Single edits to a nanobody designed against a Halobacteriales thioredoxin

The target is thiol reductase thioredoxin from Halobacteriales, possibly one domain of it: MPVTLKDFYADWCGPCKTQDPIIEELEADYPDVDVEKVNVDEKQEVANEYQVRSLPTLIVENDDGIVERFVGVTQRNDLETALSQAGA

The starting nanobody, numbered sequentially along its chain, is: EVQLLESGGGLVQPGGSLRLSCAASGRTSSFLPMAWFRQAPGKERELVSEISEDGDTWYADSVKGRFTISRDNSKNTLYLQMNSLKPEDTAVYYCNAVTFRSGEFKQYWGQGTLVTVSS

Structure prediction before any mutation:
């Protein structure tokens, strides 16, 4: 089952800079997870579709839908738990 | 219409201090984060510091411990206290504010204020 991690961010979002290295390490260790970085200033429609109102917002999803939503800087352990729940 | 106006730039010696201000006018309620960016000659604009609506702060590693961001919501004004200035801090500093309305983020920018750190 394909698992996606969506990382909603913007260039004006300071905490998003803190989140970036965590996502980079996770992507390297989970090659089967589709990591999608979504810049909300460039893809406003996608951000609105996922009801993103603050940044960073991280969404773990699979074919069944959204498994977990995180608002704010999210640590690797919490992301890994959500990825496991989604089937990764 | 939202307008942002920076002030407080100038020439200062290394080790000196400056305080930047950004006055917001127009429809100014509900700014989410406000931020300072800077752009040195020939370089890309970079985020220096951000302050959330709730007062949480973020700083780039290059300024952490030397710069302090604050906001006064009663005056719709953003500040940047810059201490222990270095020549590498020389740049045009820009104020940035973000709103969220009707499912969209919208950015507002000031015209910039020049900071020169030189003997």
């Amino acid at each position: 089952m394909p698992v996606t991690l969506k990382d909603f961010y913007a260039d004006w979002c300071g905490p998003c800079k803190t989140q970036d290295p965590i996502i980079e390490e996770l992507e390297a260790d989970y090659p089967d997870v589709d990591v999608e970085k979504v810049n909300v200033d460039e893809k406003q429609e996608v951000a609105n579709e996922y009801q993103v109102r603050s940044l960073p917002t991280l969404i773990v999803e699979n074919d069944d839908g959204i498994v977990e939503r995180f608002v704010g800087v999210t640590q690797r352990n919490d992301l890994e738990t959500a990825l496991s729940q989604a089937g990764a | 219409e939202v307008q942002l106006l920076e002030s407080g730039g100038g020439l200062v010696q290394p080790g000196g201090s400056l305080r930047l201000s950004c006055a917001a006018s127009g429809r100014t309620s509900s700014f989410l984060p406000m931020a300072w960016f800077r752009q040195a000659p020939g370089k890309e604009r970079e985020l220096v510091s951000e302050i959330s609506e709730d007062g949480d702060t973020w700083y780039a590693d290059s300024v952490k411990g030397r710069f302090t961001i604050s906001r006064d919501n009663s005056k719709n004004t953003l500040y940047l206290q810059m201490n222990s200035l270095k020549p590498e801090d020389t740049a045009v500093y820009y104020c940035n504010a973000v709103t969220f309305r009707s499912g969209e983020f919208k950015q507002y920018w000031g015209q910039g204020t020049l900071v020169t750190v030189s003997s």

All structures and binding effects described here are computed, and none is measured.

The first step is Phe100Leu, in the binder's CDR3, where the phenylalanine rests against target Arg53. Predicted binding is about the same, so the starting design remains the running best. Leucine also lies against Arg53, which suggests that in this setting an aliphatic side chain can cover the arginine about as well as a ring.

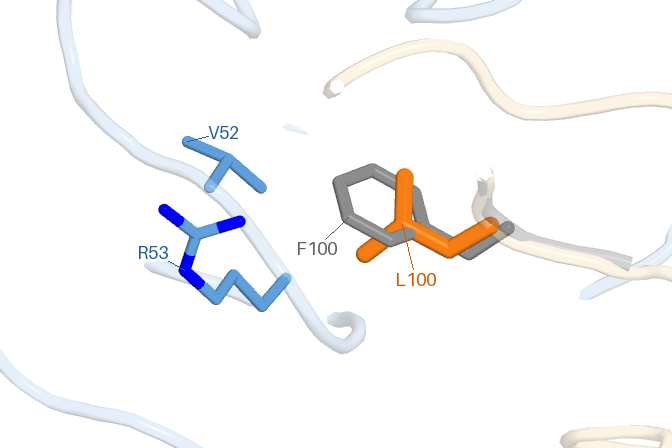
Phe100Leu beside target Val52 and Arg53, with the old side chain in gray, the new one in orange and the target's residues in blue. Throughout, dashed lines are the polar contacts of just the one model drawn; the text follows the consensus of the predictions, so the two can differ.

Asn96Trp replaces a CDR3 asparagine that only grazes target Trp12. By the model, the variant is far less likely to bind, and it is dropped. The model cannot place it reliably on the target, possibly because a large indole crowds the space that Trp12 occupies.

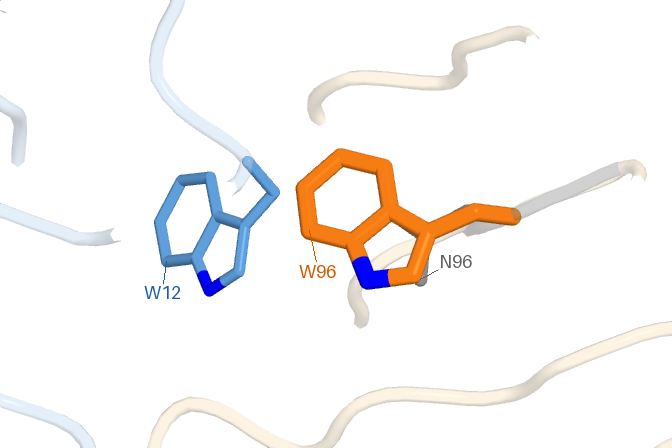
Asn96Trp, laid onto the earlier design's pose, with target Trp12.

In CDR2, Glu50Val changes a glutamate that hydrogen-bonds to the backbone of target Gly14. The edit is predicted to impair binding and is not kept. Valine cannot make that bond and merely brushes target Trp12 and Gly14. Although binder Gln107 gains packing against target Asp41, binder Trp58 loses its contact with target Pro15 and its hydrogen bond to Thr18. The glutamate may therefore help to seat its neighbor as well as itself.

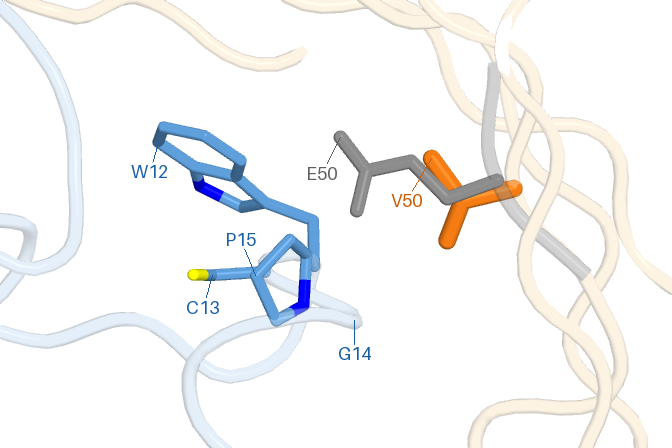
Glu50Val with target Trp12, Cys13, Gly14 and Pro15.

Glu104Thr alters a CDR3 residue that leans on target Gln44. Predicted binding hardly moves, and the running best stands. The shorter threonine scarcely reaches Gln44, and binder Trp58 no longer packs against target Pro15, but neither contact seems essential on its own.

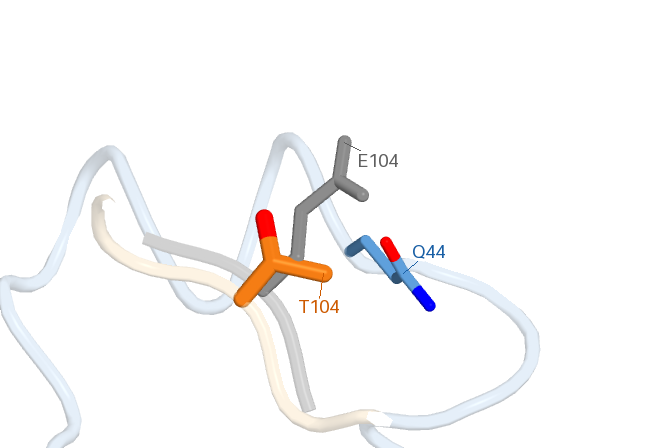
Glu104Thr next to target Gln44.

Trp58Lys concerns a CDR2 tryptophan that lies across target Gly14, Pro15 and Lys17, at the start of a helix, and hydrogen-bonds to the Gly14 backbone and to Thr18. The result is a much poorer predicted binder, which is set aside. No dependable pose emerges. Lysine probably cannot replace the broad, flat face of the indole, and it would bring a positive charge close to target Lys17.

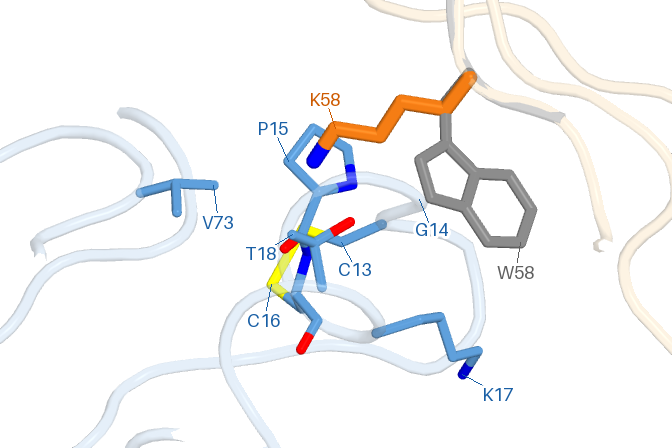
Trp58Lys, laid onto the earlier design's pose, with target residues Cys13 through Thr18 and Val73.

At binder position 107 in CDR3, glutamine packs against target Trp12 and hydrogen-bonds to Asp41, and the next step makes the edit Gln107Phe. It is predicted to destabilize the complex severely and is discarded. The variant's placement is uncertain, but phenylalanine has no polar group to offer Asp41, and its ring may be too bulky beside Trp12.

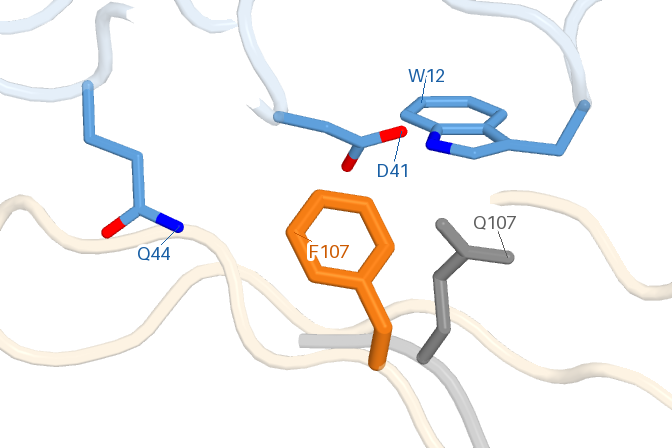
Gln107Phe with target Trp12, Asp41 and Gln44.

Glu104Asn returns to the binder glutamate that rests on target Gln44. The variant is about as likely to bind as the running best, by the model, and does not replace it. Asparagine keeps the contact with Gln44, so the negative charge appears dispensable here.

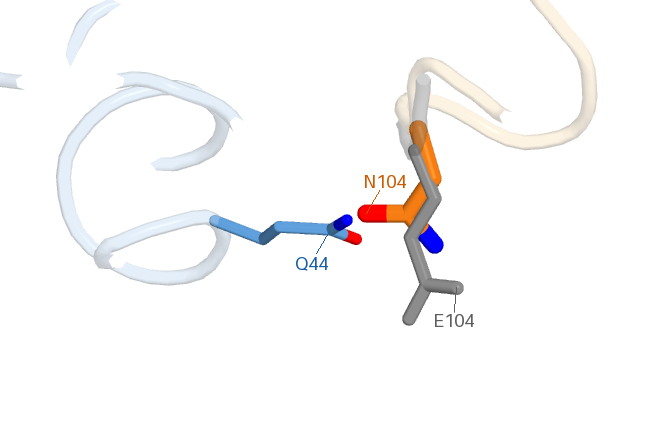
Glu104Asn beside target Gln44.

Pro33Thr edits a CDR1 proline that sits against target Trp12. This variant is a better predicted binder and becomes the running best. Threonine still packs against Trp12, and the adjacent binder residue Leu32 now joins it. Removing the proline's constraint on the backbone may let the loop settle more closely around the indole.

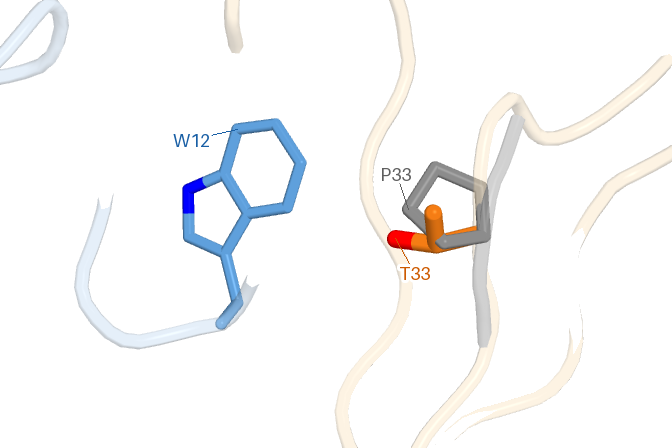
Pro33Thr against target Trp12.

Phe105Tyr adds a hydroxyl to a CDR3 ring that contacts target Trp12, Val40 and Arg53, at a position whose backbone hydrogen-bonds to target Gln44. The edit is predicted to improve binding and is carried forward together with Pro33Thr. Tyrosine retains these contacts, also packs against Gln44, and hydrogen-bonds to the backbone of target Val52 and Arg53. In CDR2, binder Glu53 gains a salt bridge to target Arg53. The likely explanation is that the ring already suits this site, and the hydroxyl finds polar backbone partners at its far end.

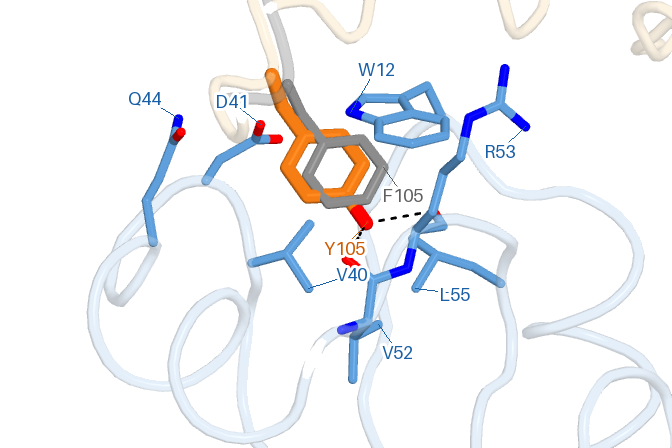
Phe105Tyr with target Trp12, Val40, Asp41, Gln44, Val52, Arg53 and Leu55.

Val98Tyr enlarges a CDR3 valine that packs against target Trp12. The model makes this variant much less likely to bind than the new running best, and valine stays. There is no trustworthy pose to inspect, though the valine plausibly fills a closely fitted space that cannot take a tyrosine ring.

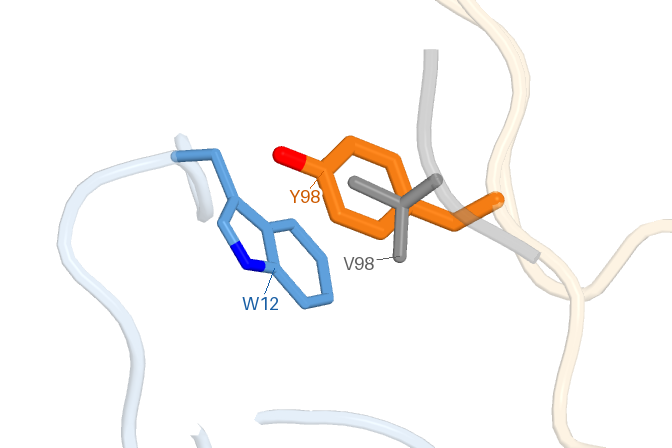
Val98Tyr near target Trp12.

Phe100Leu is now tried in the design carrying Thr33 and Tyr105, where the phenylalanine still lies on target Arg53. This time it is predicted to impair binding, so it is not adopted. Leucine touches Arg53 as before, but the arginine loses its salt bridge with binder Glu53, along with its packing and backbone hydrogen bond with binder Tyr105. The phenyl ring may hold Arg53 in place for these partners. The salt bridge and hydrogen bond are absent from the starting design, which could explain why the same edit is neutral there.

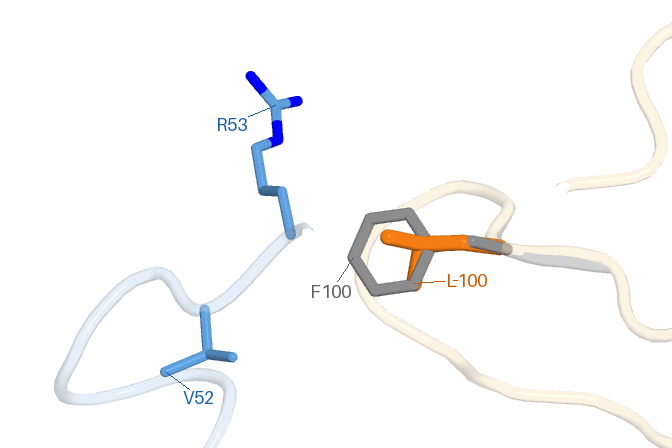
Phe100Leu with target Val52 and Arg53.

Gly103Tyr places a side chain on a CDR3 glycine whose backbone hydrogen-bonds to target Asn48. Predicted binding is essentially unchanged, as is the running best. The backbone bond persists and the ring adds no contact, so it presumably points away from the target.

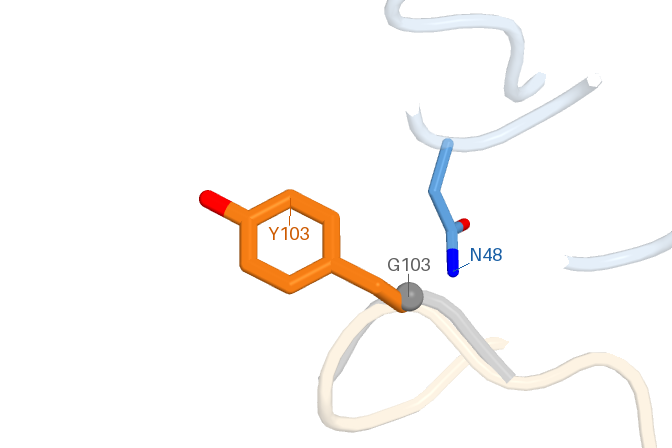
Gly103Tyr beside target Asn48.

Glu104Gln exchanges an acid for an amide at a binder position that, in the running best, only skims target Gln44. The variant is neither a better nor a poorer predicted binder and is not taken up. Glutamine makes glancing contact with target Gln44 and Asn48. Together with the threonine and asparagine results, this suggests a peripheral position that contributes little.

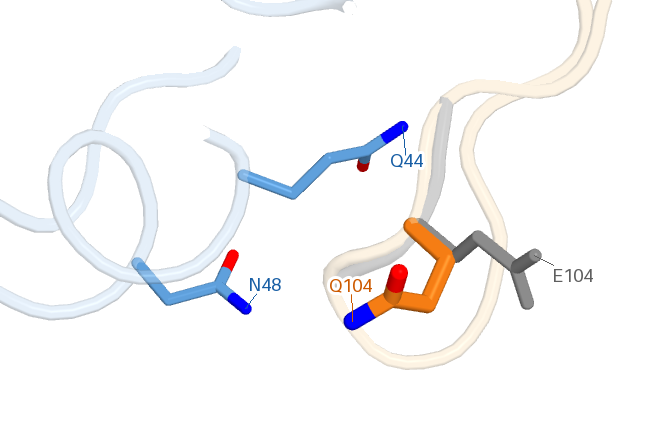
Glu104Gln with target Gln44 and Asn48.

Asn96Ser shortens the binder asparagine that lightly touches target Trp12. The edit is predicted to destabilize the complex, and asparagine is retained. Serine has no lasting contact with the target, binder Thr33 loses its packing against Trp12, and binder Tyr105 loses both its packing and its backbone hydrogen bond with target Gln44. Asn96 thus seems to support the surrounding loops despite its marginal direct contact.

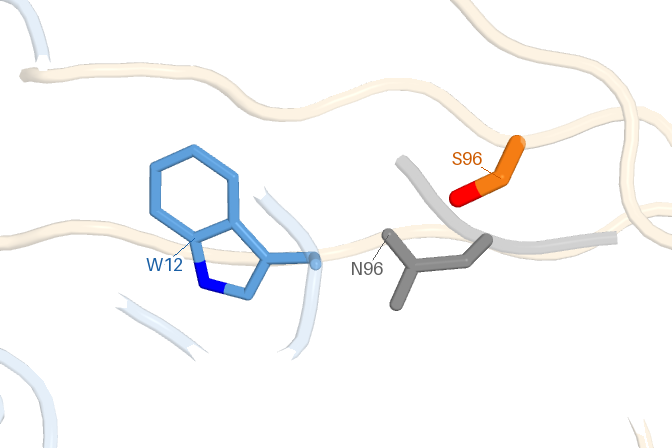
Asn96Ser near target Trp12.

Asn96Tyr puts an aromatic ring at the same binder position, on the fringe of target Trp12. This is a far poorer predicted binder and goes no further. As with tryptophan, the model finds no convincing pose. Since both larger residues and a smaller one fare worse, the site probably needs the size, and perhaps the amide, of asparagine.

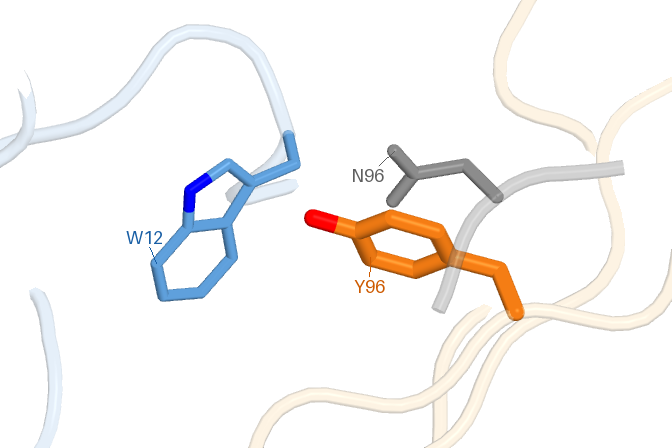
Asn96Tyr with target Trp12.

Val98Ala trims the binder valine that lies against target Trp12. It is predicted to impair binding greatly, and the running best is unchanged. Alanine still contacts Trp12, but binder Glu50 loses its hydrogen bond to target Gly14, and target Arg53 loses both the salt bridge with binder Glu53 and the packing of binder Tyr105. Considered alongside tyrosine, this points to valine as a spacer whose volume keeps distant parts of the interface aligned.

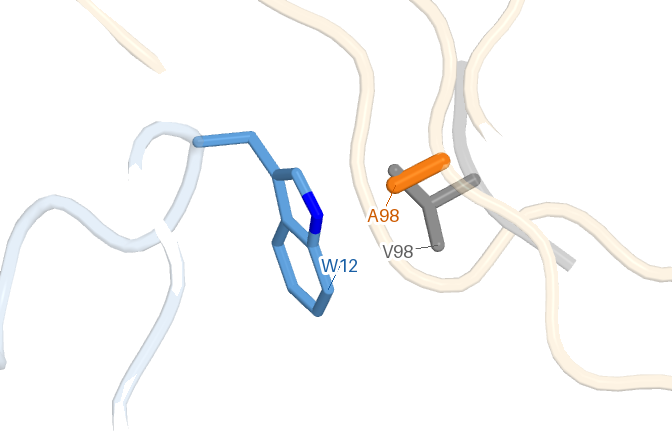
Val98Ala against target Trp12.

Gly103Ser gives a small polar side chain to the binder glycine that bonds through its backbone to target Asn48. The model sees little difference in the likelihood of binding, and glycine stays. The hydrogen bond survives, as is reasonable for an interaction made by the main chain.

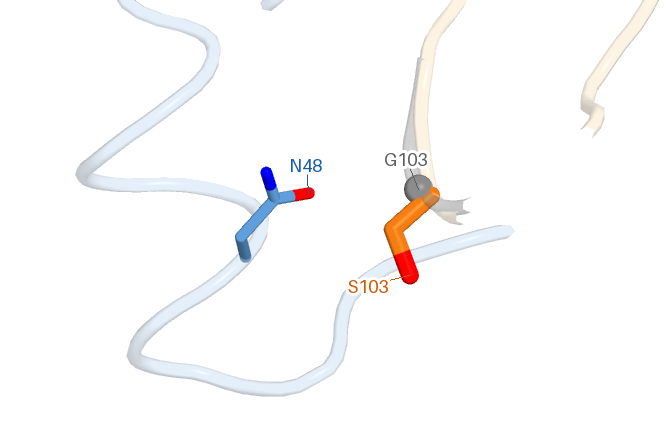
Gly103Ser next to target Asn48.

Gly103Asp introduces a negative charge at that same backbone contact with target Asn48. By the model, the variant is less likely to bind, and it is not kept. Aspartate preserves the hydrogen bond, packs against Asn48 and forms a salt bridge with target Arg53, so the contacts do not explain the result. Because tyrosine and serine are tolerated, the charge is a more plausible cause than size.

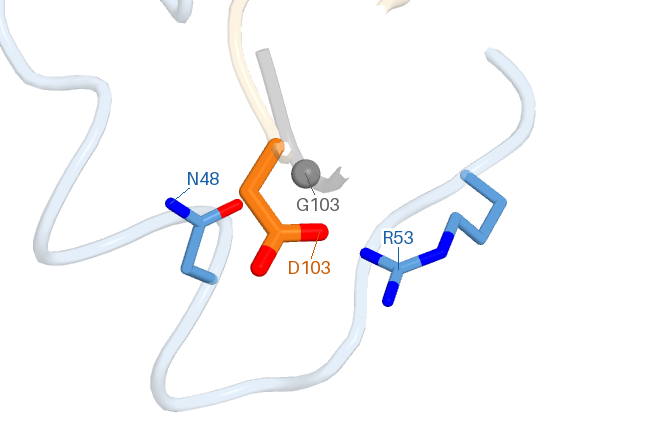
Gly103Asp with target Asn48 and Arg53.

The best design overall carries Pro33Thr/Phe105Tyr. It is a better predicted binder than the starting nanobody, and its interface is modelled with confidence. Its sequence is: EVQLLESGGGLVQPGGSLRLSCAASGRTSSFLTMAWFRQAPGKERELVSEISEDGDTWYADSVKGRFTISRDNSKNTLYLQMNSLKPEDTAVYYCNAVTFRSGEYKQYWGQGTLVTVSS

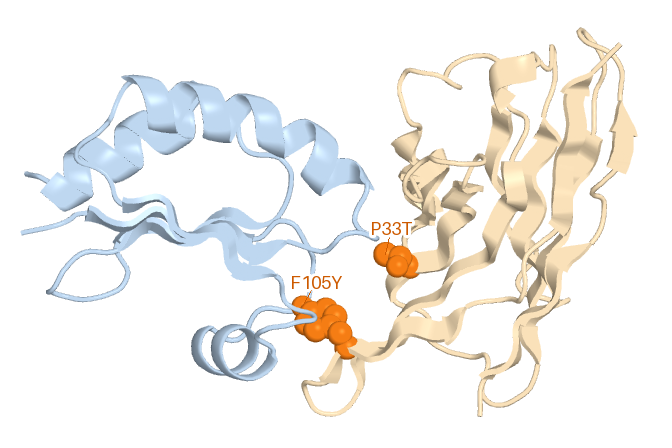
The whole final complex, with the target in pale blue, the binder in pale orange and the side chains that differ from the start as orange spheres.

For this target, the predictions favor a close-fitting enclosure for its Trp12, formed by binder Leu32, Thr33, Phe37, Val98, Tyr105 and Gln107. Threonine is preferred to proline at position 33, position 98 suits a medium-sized branched side chain, and position 107 suits a polar one that can hydrogen-bond to target Asp41. Asparagine is the preferred support at position 96. Along target Gly14 to Thr18, the model favors a hydrogen-bonding side chain at binder position 50 and the broad ring of tryptophan at 58. Around target Arg53, it favors tyrosine at binder position 105 to reach the target's backbone, with Phe100 covering the arginine and Glu53 pairing with its charge.

Binder positions 103 and 104 accept several uncharged substitutions without predicted gain. The predictions argue against aromatic residues at binder positions 96, 98 and 107, smaller side chains at 96 and 98, valine at 50, lysine at 58, and leucine at 100 once Thr33 and Tyr105 are present. They also disfavor aspartate at 103, despite the salt bridge it adds.